Scientist: The target is acylphosphatase from Polyporales, an order of fungi.
Target sequence: MTIRTVDFRVKGKVQGVFFRAFARDLAHQHGIVGWVKNDPSGDVVGTAQGSPDALEKFKEGLQKGPEHARVTGVEFTNEASLDRPQFQDFEKVRNPRPS
Starting antibody, heavy-chain then light-chain variable domain: VH: QVQLQQSGAELVKPGASVKISCKASGVTFTISSINWVKQRPGKGLEWIGQIWPGSGLTNYNGKFKGKATLTADKSSSTAYMQLSSLSSEDSAVYFCARLSRHYGKKPSYYWGQGTSVTVSS VL: DIQMTQTTSSLSASLGDRVTISCRASQDVDFELNWYQQKPDGTVKLLIYYASFLFSGVPSRFSGSGSGTDYSLTISNLEQEDIATYFCQQYWSSPWTFGGGTKLEIK
All structures and binding effects discussed here are computed estimates, not measurements, and only experiments could confirm them.

Scientist: The first round makes three changes, with residues numbered sequentially along each chain: serine in place of heavy-chain Ile31, asparagine in place of heavy-chain Gly104, and glycine in place of light-chain Phe31. Ile31 packs against target Gln29, Gly104 only grazes target Gly65, and Phe31 packs against target Phe18. What happens?

Colleague: Together they are predicted to boost binding, so all three carry forward into the working design. Asn104 now pairs backbone to backbone with Gly65. Ser31 and Gly31 make only slight contact with their old partners, while light-chain Glu32 now packs on Phe18. The new backbone pairing may help, but this round can't separate the three changes.

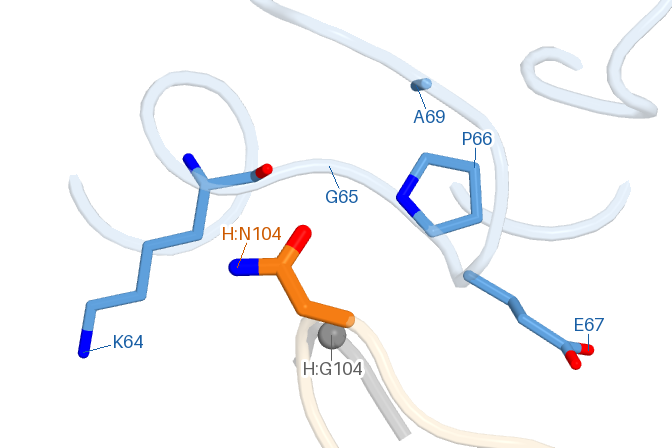
Asparagine (orange) in place of heavy-chain Gly104 (gray), with target residues Lys64, Gly65, Pro66, Glu67 and Ala69 in blue. Throughout, dashed lines are the polar contacts of just the one model drawn; the description keeps to bonds found in a majority of the models.

Scientist: Next is one change in the second light-chain loop, leucine in place of Phe53. That phenylalanine packs on target His68. Does a smaller greasy side chain do?

Colleague: Predicted binding is weaker, so Phe53 stays. Leu53 only brushes His68, probably because it lacks the broad, flat face of an aromatic ring.

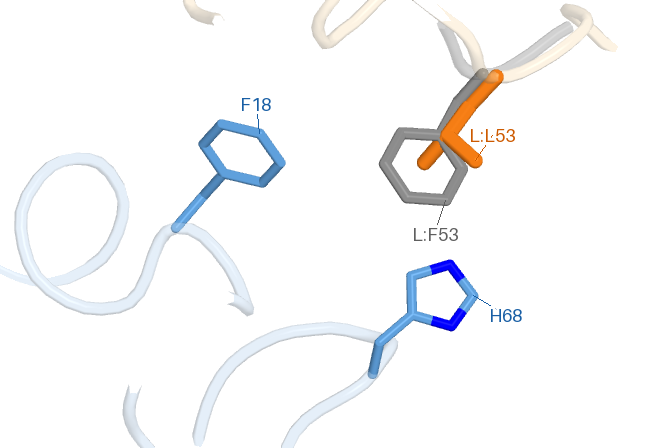
Leucine in place of light-chain Phe53, with target residues Phe18 and His68.

Scientist: This round puts glycine back in place of heavy-chain Asn104 and aspartate in place of light-chain Glu32. Asn104 has its backbone pairing with Gly65; Glu32 packs on Phe18 and forms a salt bridge with target Lys92.

Colleague: The pair is expected to reduce affinity severely, and neither change is kept. The modelled complex is too uncertain for its new contacts to be read. Aspartate keeps the charge but is shorter, which may cost reach; how much of the loss belongs to Gly104 is unknown.

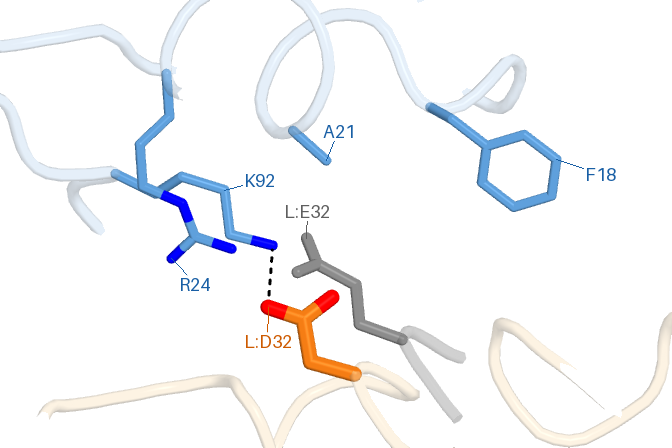
Aspartate in place of light-chain Glu32, with target residues Phe18, Ala21, Arg24 and Lys92.

Scientist: Aspartate in place of Glu32 comes up again, now alongside threonine in place of heavy-chain Leu57, which packs on target His28.

Colleague: This is a far poorer predicted binder than the working design, which stands. Asp32 holds its salt bridge with Lys92 but loses Phe18, and Thr57 only skims His28 and Gly31. Light-chain Tyr91 gains a backbone hydrogen bond to Lys92, and light-chain Trp92 packs on target Val93. Both replacements are smaller, so lost packing is a plausible cause, though the blame can't be divided.

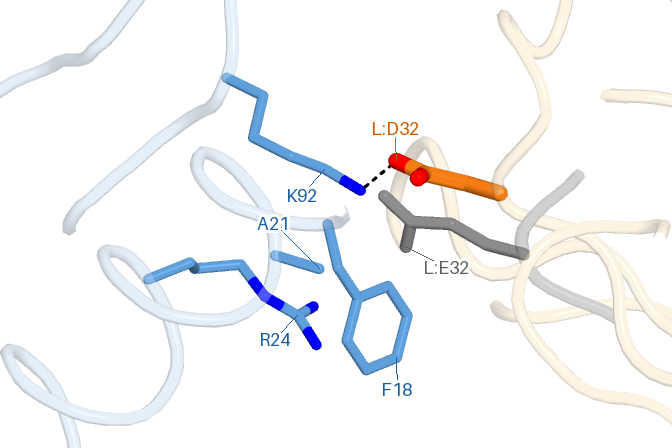
Aspartate in place of light-chain Glu32, with target residues Phe18, Ala21, Arg24 and Lys92, in the round that also changes heavy-chain Leu57.

Scientist: Now glycine in place of heavy-chain Asn59, which lies lightly against target His28 and Asp89, together with leucine in place of light-chain Phe53, the residue on His68.

Colleague: Predicted binding is weaker, and both changes are dropped. The antibody settles differently on the target. Leu53 has no lasting contact, and Gly59 only grazes target Gln88. Heavy-chain Trp52 gives up its packing on Asp25, His28 and Gln29 for a hydrogen bond to the backbone of His28. Heavy-chain Ser33 and Gln50 gain hydrogen bonds to His28 and Asp89. Those polar gains apparently don't repay the lost packing.

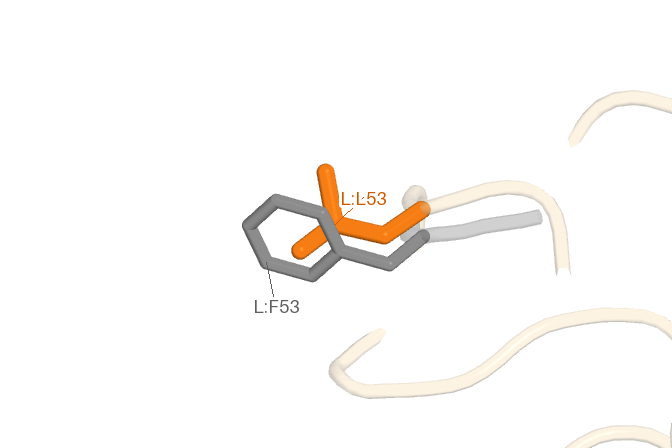
Leucine in place of light-chain Phe53, with the old binder laid onto the new pose and no target residue close enough to be drawn.

Scientist: Two changes here: lysine in place of heavy-chain Arg101, which packs on Asp25 and forms a salt bridge with it, and glutamate in place of light-chain Trp92. That tryptophan packs on target Arg20, Lys92 and Arg94, and its backbone hydrogen-bonds to Arg24 and Lys92. Glutamate would at least suit the positive charges.

Colleague: It does find them, yet the pair is predicted to diminish binding and is not kept. Glu92 forms salt bridges with Lys92 and Arg94 and keeps the backbone bond to Arg24. Light-chain Asp28 and Asp30 pick up salt bridges with Arg94 and Lys92, and light-chain Tyr50 packs on target Ala21. Against that, Lys101 barely meets Asp25, and Glu32 leaves Phe18. Losing tryptophan's large surface may outweigh the added charge pairs.

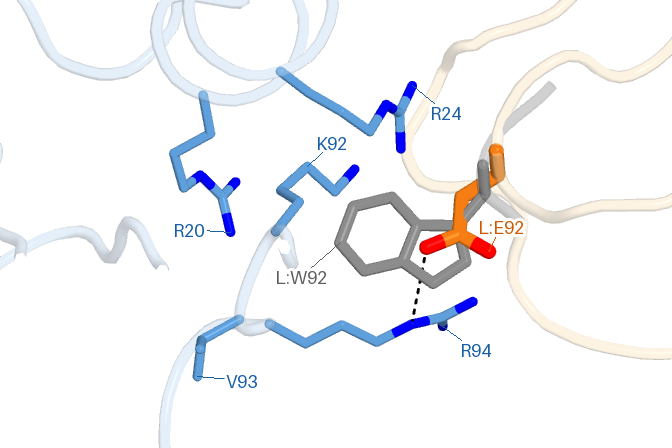
Glutamate in place of light-chain Trp92, with target residues Arg20, Arg24, Lys92, Val93 and Arg94.

Scientist: What about staying aromatic? This round has phenylalanine in place of light-chain Trp92, tryptophan in place of light-chain Phe53, and aspartate in place of heavy-chain Asn104, the residue paired with Gly65.

Colleague: The trio is a poorer predicted binder, so the working design is unchanged. Trp53 does spread over target Val17, Phe18 and His68. But Phe92 keeps only Lys92 and Arg94, without the backbone hydrogen bonds, and Asp104 has no stable contact. Heavy-chain Arg101 swaps its Asp25 salt bridge for one with Glu67, light-chain Asp30 gains one with Lys92, Tyr50 reaches Ala21, and Glu32 loses Phe18. The smaller ring at 92 may contribute, but nothing here isolates it.

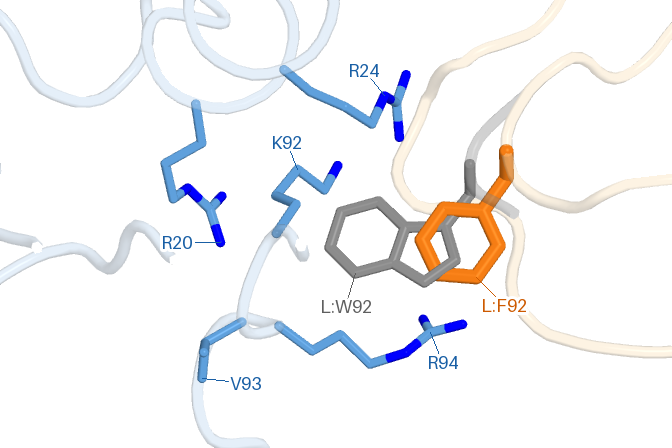
Phenylalanine in place of light-chain Trp92, with target residues Arg20, Arg24, Lys92, Val93 and Arg94.

Scientist: Back to a single change: valine in place of light-chain Phe53, which rests on His68.

Colleague: Affinity is expected to fall, and Phe53 remains. Val53 makes no steady contact with the target, most likely because it is too small.

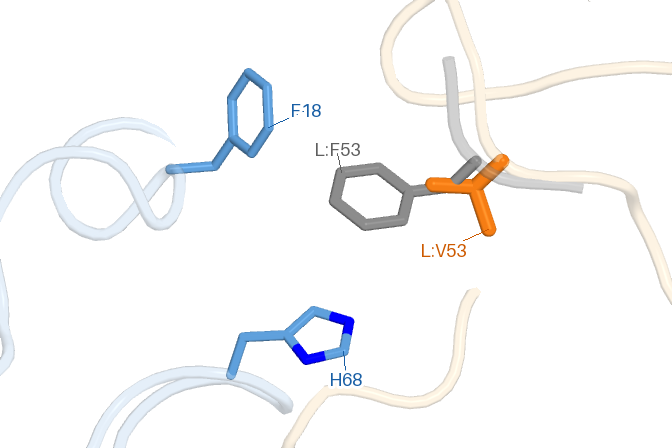
Valine in place of light-chain Phe53, with target residues Phe18 and His68.

Scientist: Three heavy-chain changes follow: phenylalanine in place of Thr30, arginine in place of Gln50, and phenylalanine in place of Leu99. The old residues have only slight contacts, with Gln29, His28 and Asp25 respectively.

Colleague: As a set they are predicted to diminish binding greatly, and none is adopted. Arg50 packs on His28 and forms a salt bridge with Asp89, but neither phenylalanine holds a contact, and the whole pose moves. Heavy-chain Tyr103 now packs on Phe18, and Asn104 hydrogen-bonds to the backbone of Glu67. Trp52 loses Asp25 and Gln29, and Glu32 loses Phe18. One good charge pair seems not to make up for that disruption.

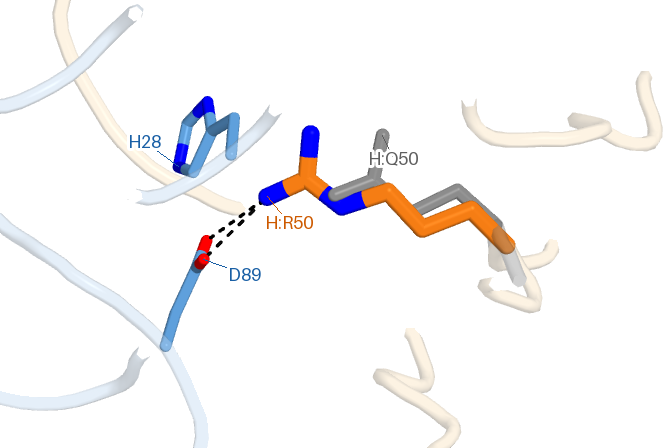
Arginine in place of heavy-chain Gln50, with the old binder laid onto the new pose and target residues His28 and Asp89.

Scientist: Light-chain Tyr49 hydrogen-bonds to target Glu67. Lysine in place of Tyr49 would offer a full opposite charge. Is that an improvement?

Colleague: No, predicted binding is weaker, and Tyr49 stays. The expected salt bridge with Glu67 does form, while heavy-chain Arg101 loses its own with Asp25. The contacts don't clearly explain the net loss.

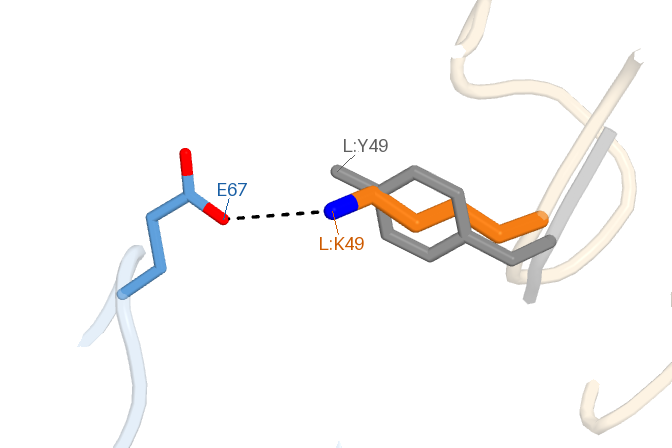
Lysine in place of light-chain Tyr49, with target residue Glu67.

Scientist: The next round combines threonine in place of heavy-chain Ser55, arginine in place of heavy-chain Lys105, and phenylalanine in place of light-chain Glu32. Ser55 hydrogen-bonds to the backbone of His28, pairs through its backbone with Gln29 and packs on target His30. Lys105 lies near Glu67, and Glu32 has Phe18 and Lys92.

Colleague: The combination is expected to reduce affinity by a wide margin, so all three are discarded. No reliable arrangement emerges to show new contacts. Phenylalanine can't form a salt bridge with Lys92, which may matter, but the other two changes could share the blame.

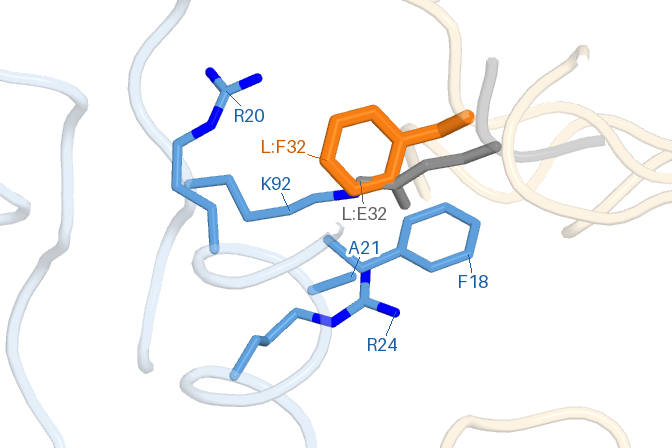
Phenylalanine in place of light-chain Glu32, with target residues Phe18, Arg20, Ala21, Arg24 and Lys92.

Scientist: Position 49 returns, this time with histidine in place of light-chain Tyr49, the partner of Glu67.

Colleague: On its own, this change makes a much poorer predicted binder, and tyrosine is retained. His49 finds no lasting contact, though light-chain Asp28 gains a salt bridge with Arg94. The smaller side chain may simply fail to replace tyrosine's link to Glu67.

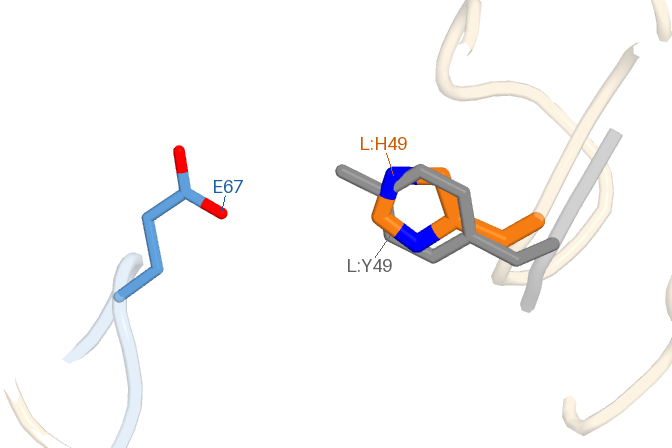
Histidine in place of light-chain Tyr49, with target residue Glu67.

Scientist: Three light-chain changes now: phenylalanine in place of Asp30, arginine in place of Gly31, and proline in place of Tyr50. Asp30 forms a salt bridge with Arg20, Gly31 sits lightly by Phe18, and Tyr50 packs on Phe18.

Colleague: Predicted binding is far weaker, and the working design keeps its original three residues. The modelled interface is too unsettled to interpret. Removing a negative charge and adding a positive one beside a target surface rich in arginine is a likely problem, but the three effects can't be untangled.

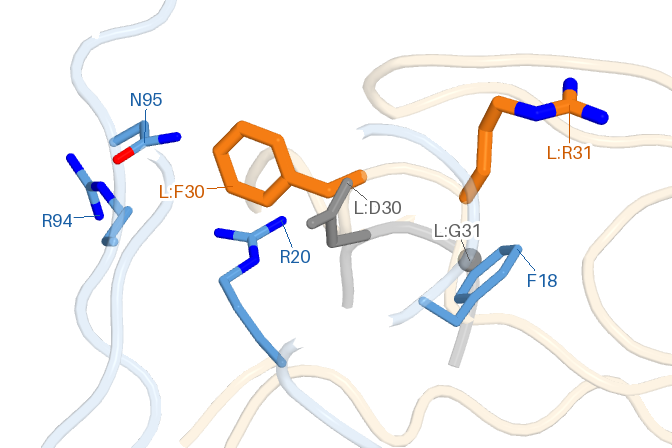
Phenylalanine in place of light-chain Asp30 and arginine in place of light-chain Gly31, with target residues Phe18, Arg20, Arg94 and Asn95.

Scientist: Light-chain Asp28 hydrogen-bonds to Arg94 through its backbone. Does its side chain matter, if alanine goes in place of Asp28?

Colleague: It seems to, since the change is predicted to diminish binding and isn't taken up. Ala28 has no steady contact with the target. Alanine still has a backbone, so the missing negative charge near Arg94 is the likelier reason.

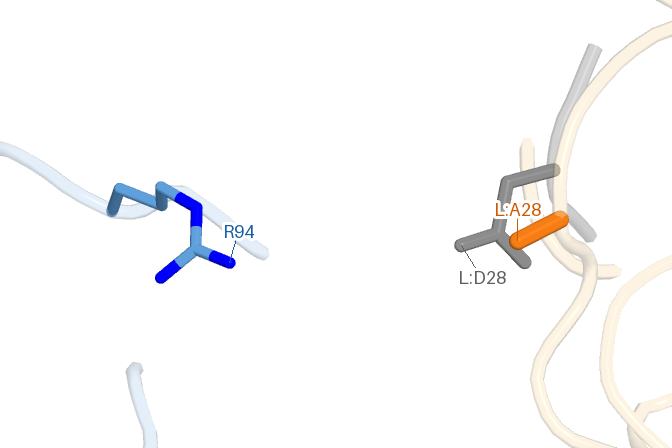
Alanine in place of light-chain Asp28, with target residue Arg94.

Scientist: One more ring for light-chain position 53: tyrosine in place of Phe53, which packs on His68.

Colleague: Predicted binding is essentially unchanged, so there is no gain to carry forward and Phe53 stays. Tyr53 packs on both Phe18 and His68, which fits the idea that an aromatic ring is what counts here.

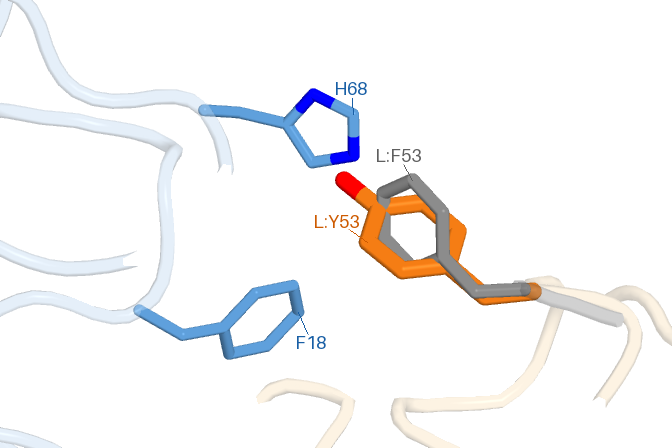
Tyrosine in place of light-chain Phe53, with target residues Phe18 and His68.

Scientist: Now the heavy chain's second loop, with arginine in place of Trp52. The tryptophan packs on Asp25, His28 and Gln29.

Colleague: This single change is expected to reduce affinity drastically, and Trp52 is kept. The model gives no dependable new placement. Arginine could in principle attract Asp25, but it lacks tryptophan's wide aromatic surface, probably the greater loss.

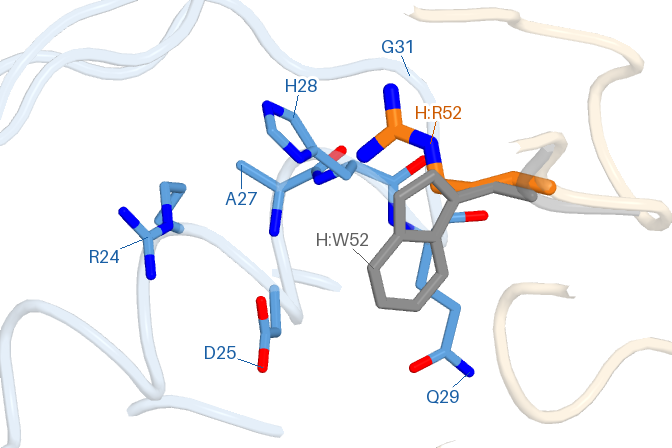
Arginine in place of heavy-chain Trp52, laid onto the earlier design's pose, with target residues Arg24, Asp25, Ala27, His28, Gln29 and Gly31.

Scientist: Heavy-chain Arg101 packs on Asp25 and has a salt bridge with it. Isoleucine in place of Arg101 would give up that charge pair. What does it do?

Colleague: It is predicted to enhance binding, and Ile101 joins the working design. It packs on target Phe22, Asp25, Leu26 and Gln29, and heavy-chain Lys106 gains a salt bridge with Glu67. A greasy side chain probably suits Phe22 and Leu26 better than a charged one.

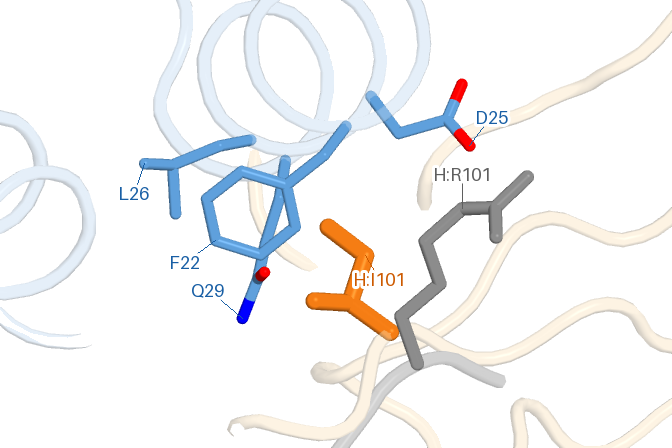
Isoleucine in place of heavy-chain Arg101, with target residues Phe22, Asp25, Leu26 and Gln29.

Scientist: This round pairs isoleucine in place of heavy-chain Thr58, which has no steady target contact, with tyrosine in place of light-chain Trp96, which only grazes Arg24.

Colleague: The pair is a better predicted binder, and both changes are carried forward. Tyr96 hydrogen-bonds to Arg24. Glu32 adds a salt bridge with Arg24 and packs on Ala21, and light-chain Tyr91 hydrogen-bonds to Asp25. Ile58 still touches nothing steadily, so the contacts point to Tyr96, though no round tests it alone.

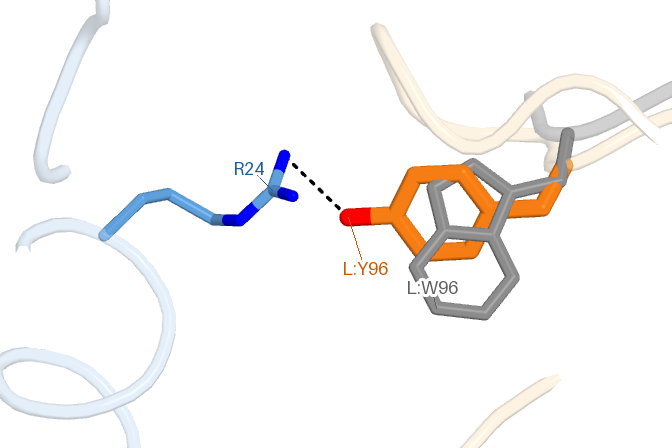
Tyrosine in place of light-chain Trp96, with target residue Arg24.

Scientist: Which design is best overall, and what separates it from the start?

Colleague: The working design after that round is the best, and its predicted binding is far stronger than the start's. It carries Ser31, Ile58, Ile101 and Asn104 in the heavy chain, and Gly31 and Tyr96 in the light chain.
Final design, heavy-chain then light-chain variable domain: VH: QVQLQQSGAELVKPGASVKISCKASGVTFTSSSINWVKQRPGKGLEWIGQIWPGSGLINYNGKFKGKATLTADKSSSTAYMQLSSLSSEDSAVYFCARLSIHYNKKPSYYWGQGTSVTVSS VL: DIQMTQTTSSLSASLGDRVTISCRASQDVDGELNWYQQKPDGTVKLLIYYASFLFSGVPSRFSGSGSGTDYSLTISNLEQEDIATYFCQQYWSSPYTFGGGTKLEIK

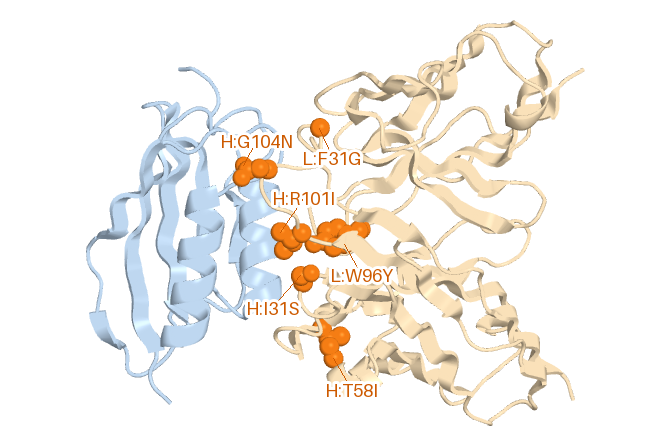
The whole final complex, with the target in pale blue, the binder in pale orange, and side chains that differ from the start as orange spheres.

Scientist: So what does this target want from a binder?

Colleague: The predictions favor a heavy chain that covers the target's helices with packing. Position 52 needs a broad aromatic, since arginine alone costs a great deal. Position 101 favors a greasy isoleucine over arginine. Leu57 on His28, Ser55 on His28 to His30, and Tyr103 on Phe22, Leu26, Gly61 and Lys64 complete that surface, but the first two are changed only in combinations and Tyr103 never is. Asn104's backbone pairing with Gly65 looks useful but is likewise never isolated.

Scientist: And the light chain?

Colleague: It faces Arg20, Arg24, Lys92 and Arg94, so negative charge suits it. Asp28 has support from a change of its own. Asp30 and Glu32 fit the pattern, and every combination that alters either one is predicted to do much worse. Position 53 wants a ring: phenylalanine and tyrosine are level, while leucine and valine are weaker. Position 49 wants tyrosine, because both lysine and histidine lose ground. Trp92 seems best left alone, though its replacements always come with other changes, and Tyr96 is a promising partner for Arg24.

Scientist: What should a designer avoid?

Colleague: The predictions advise against shrinking the ring at light-chain 53 or giving up the one at heavy-chain 52. They also caution against trading packing for charge by default: new salt bridges appear in several weaker variants, and the gain at heavy-chain 101 comes with losing one.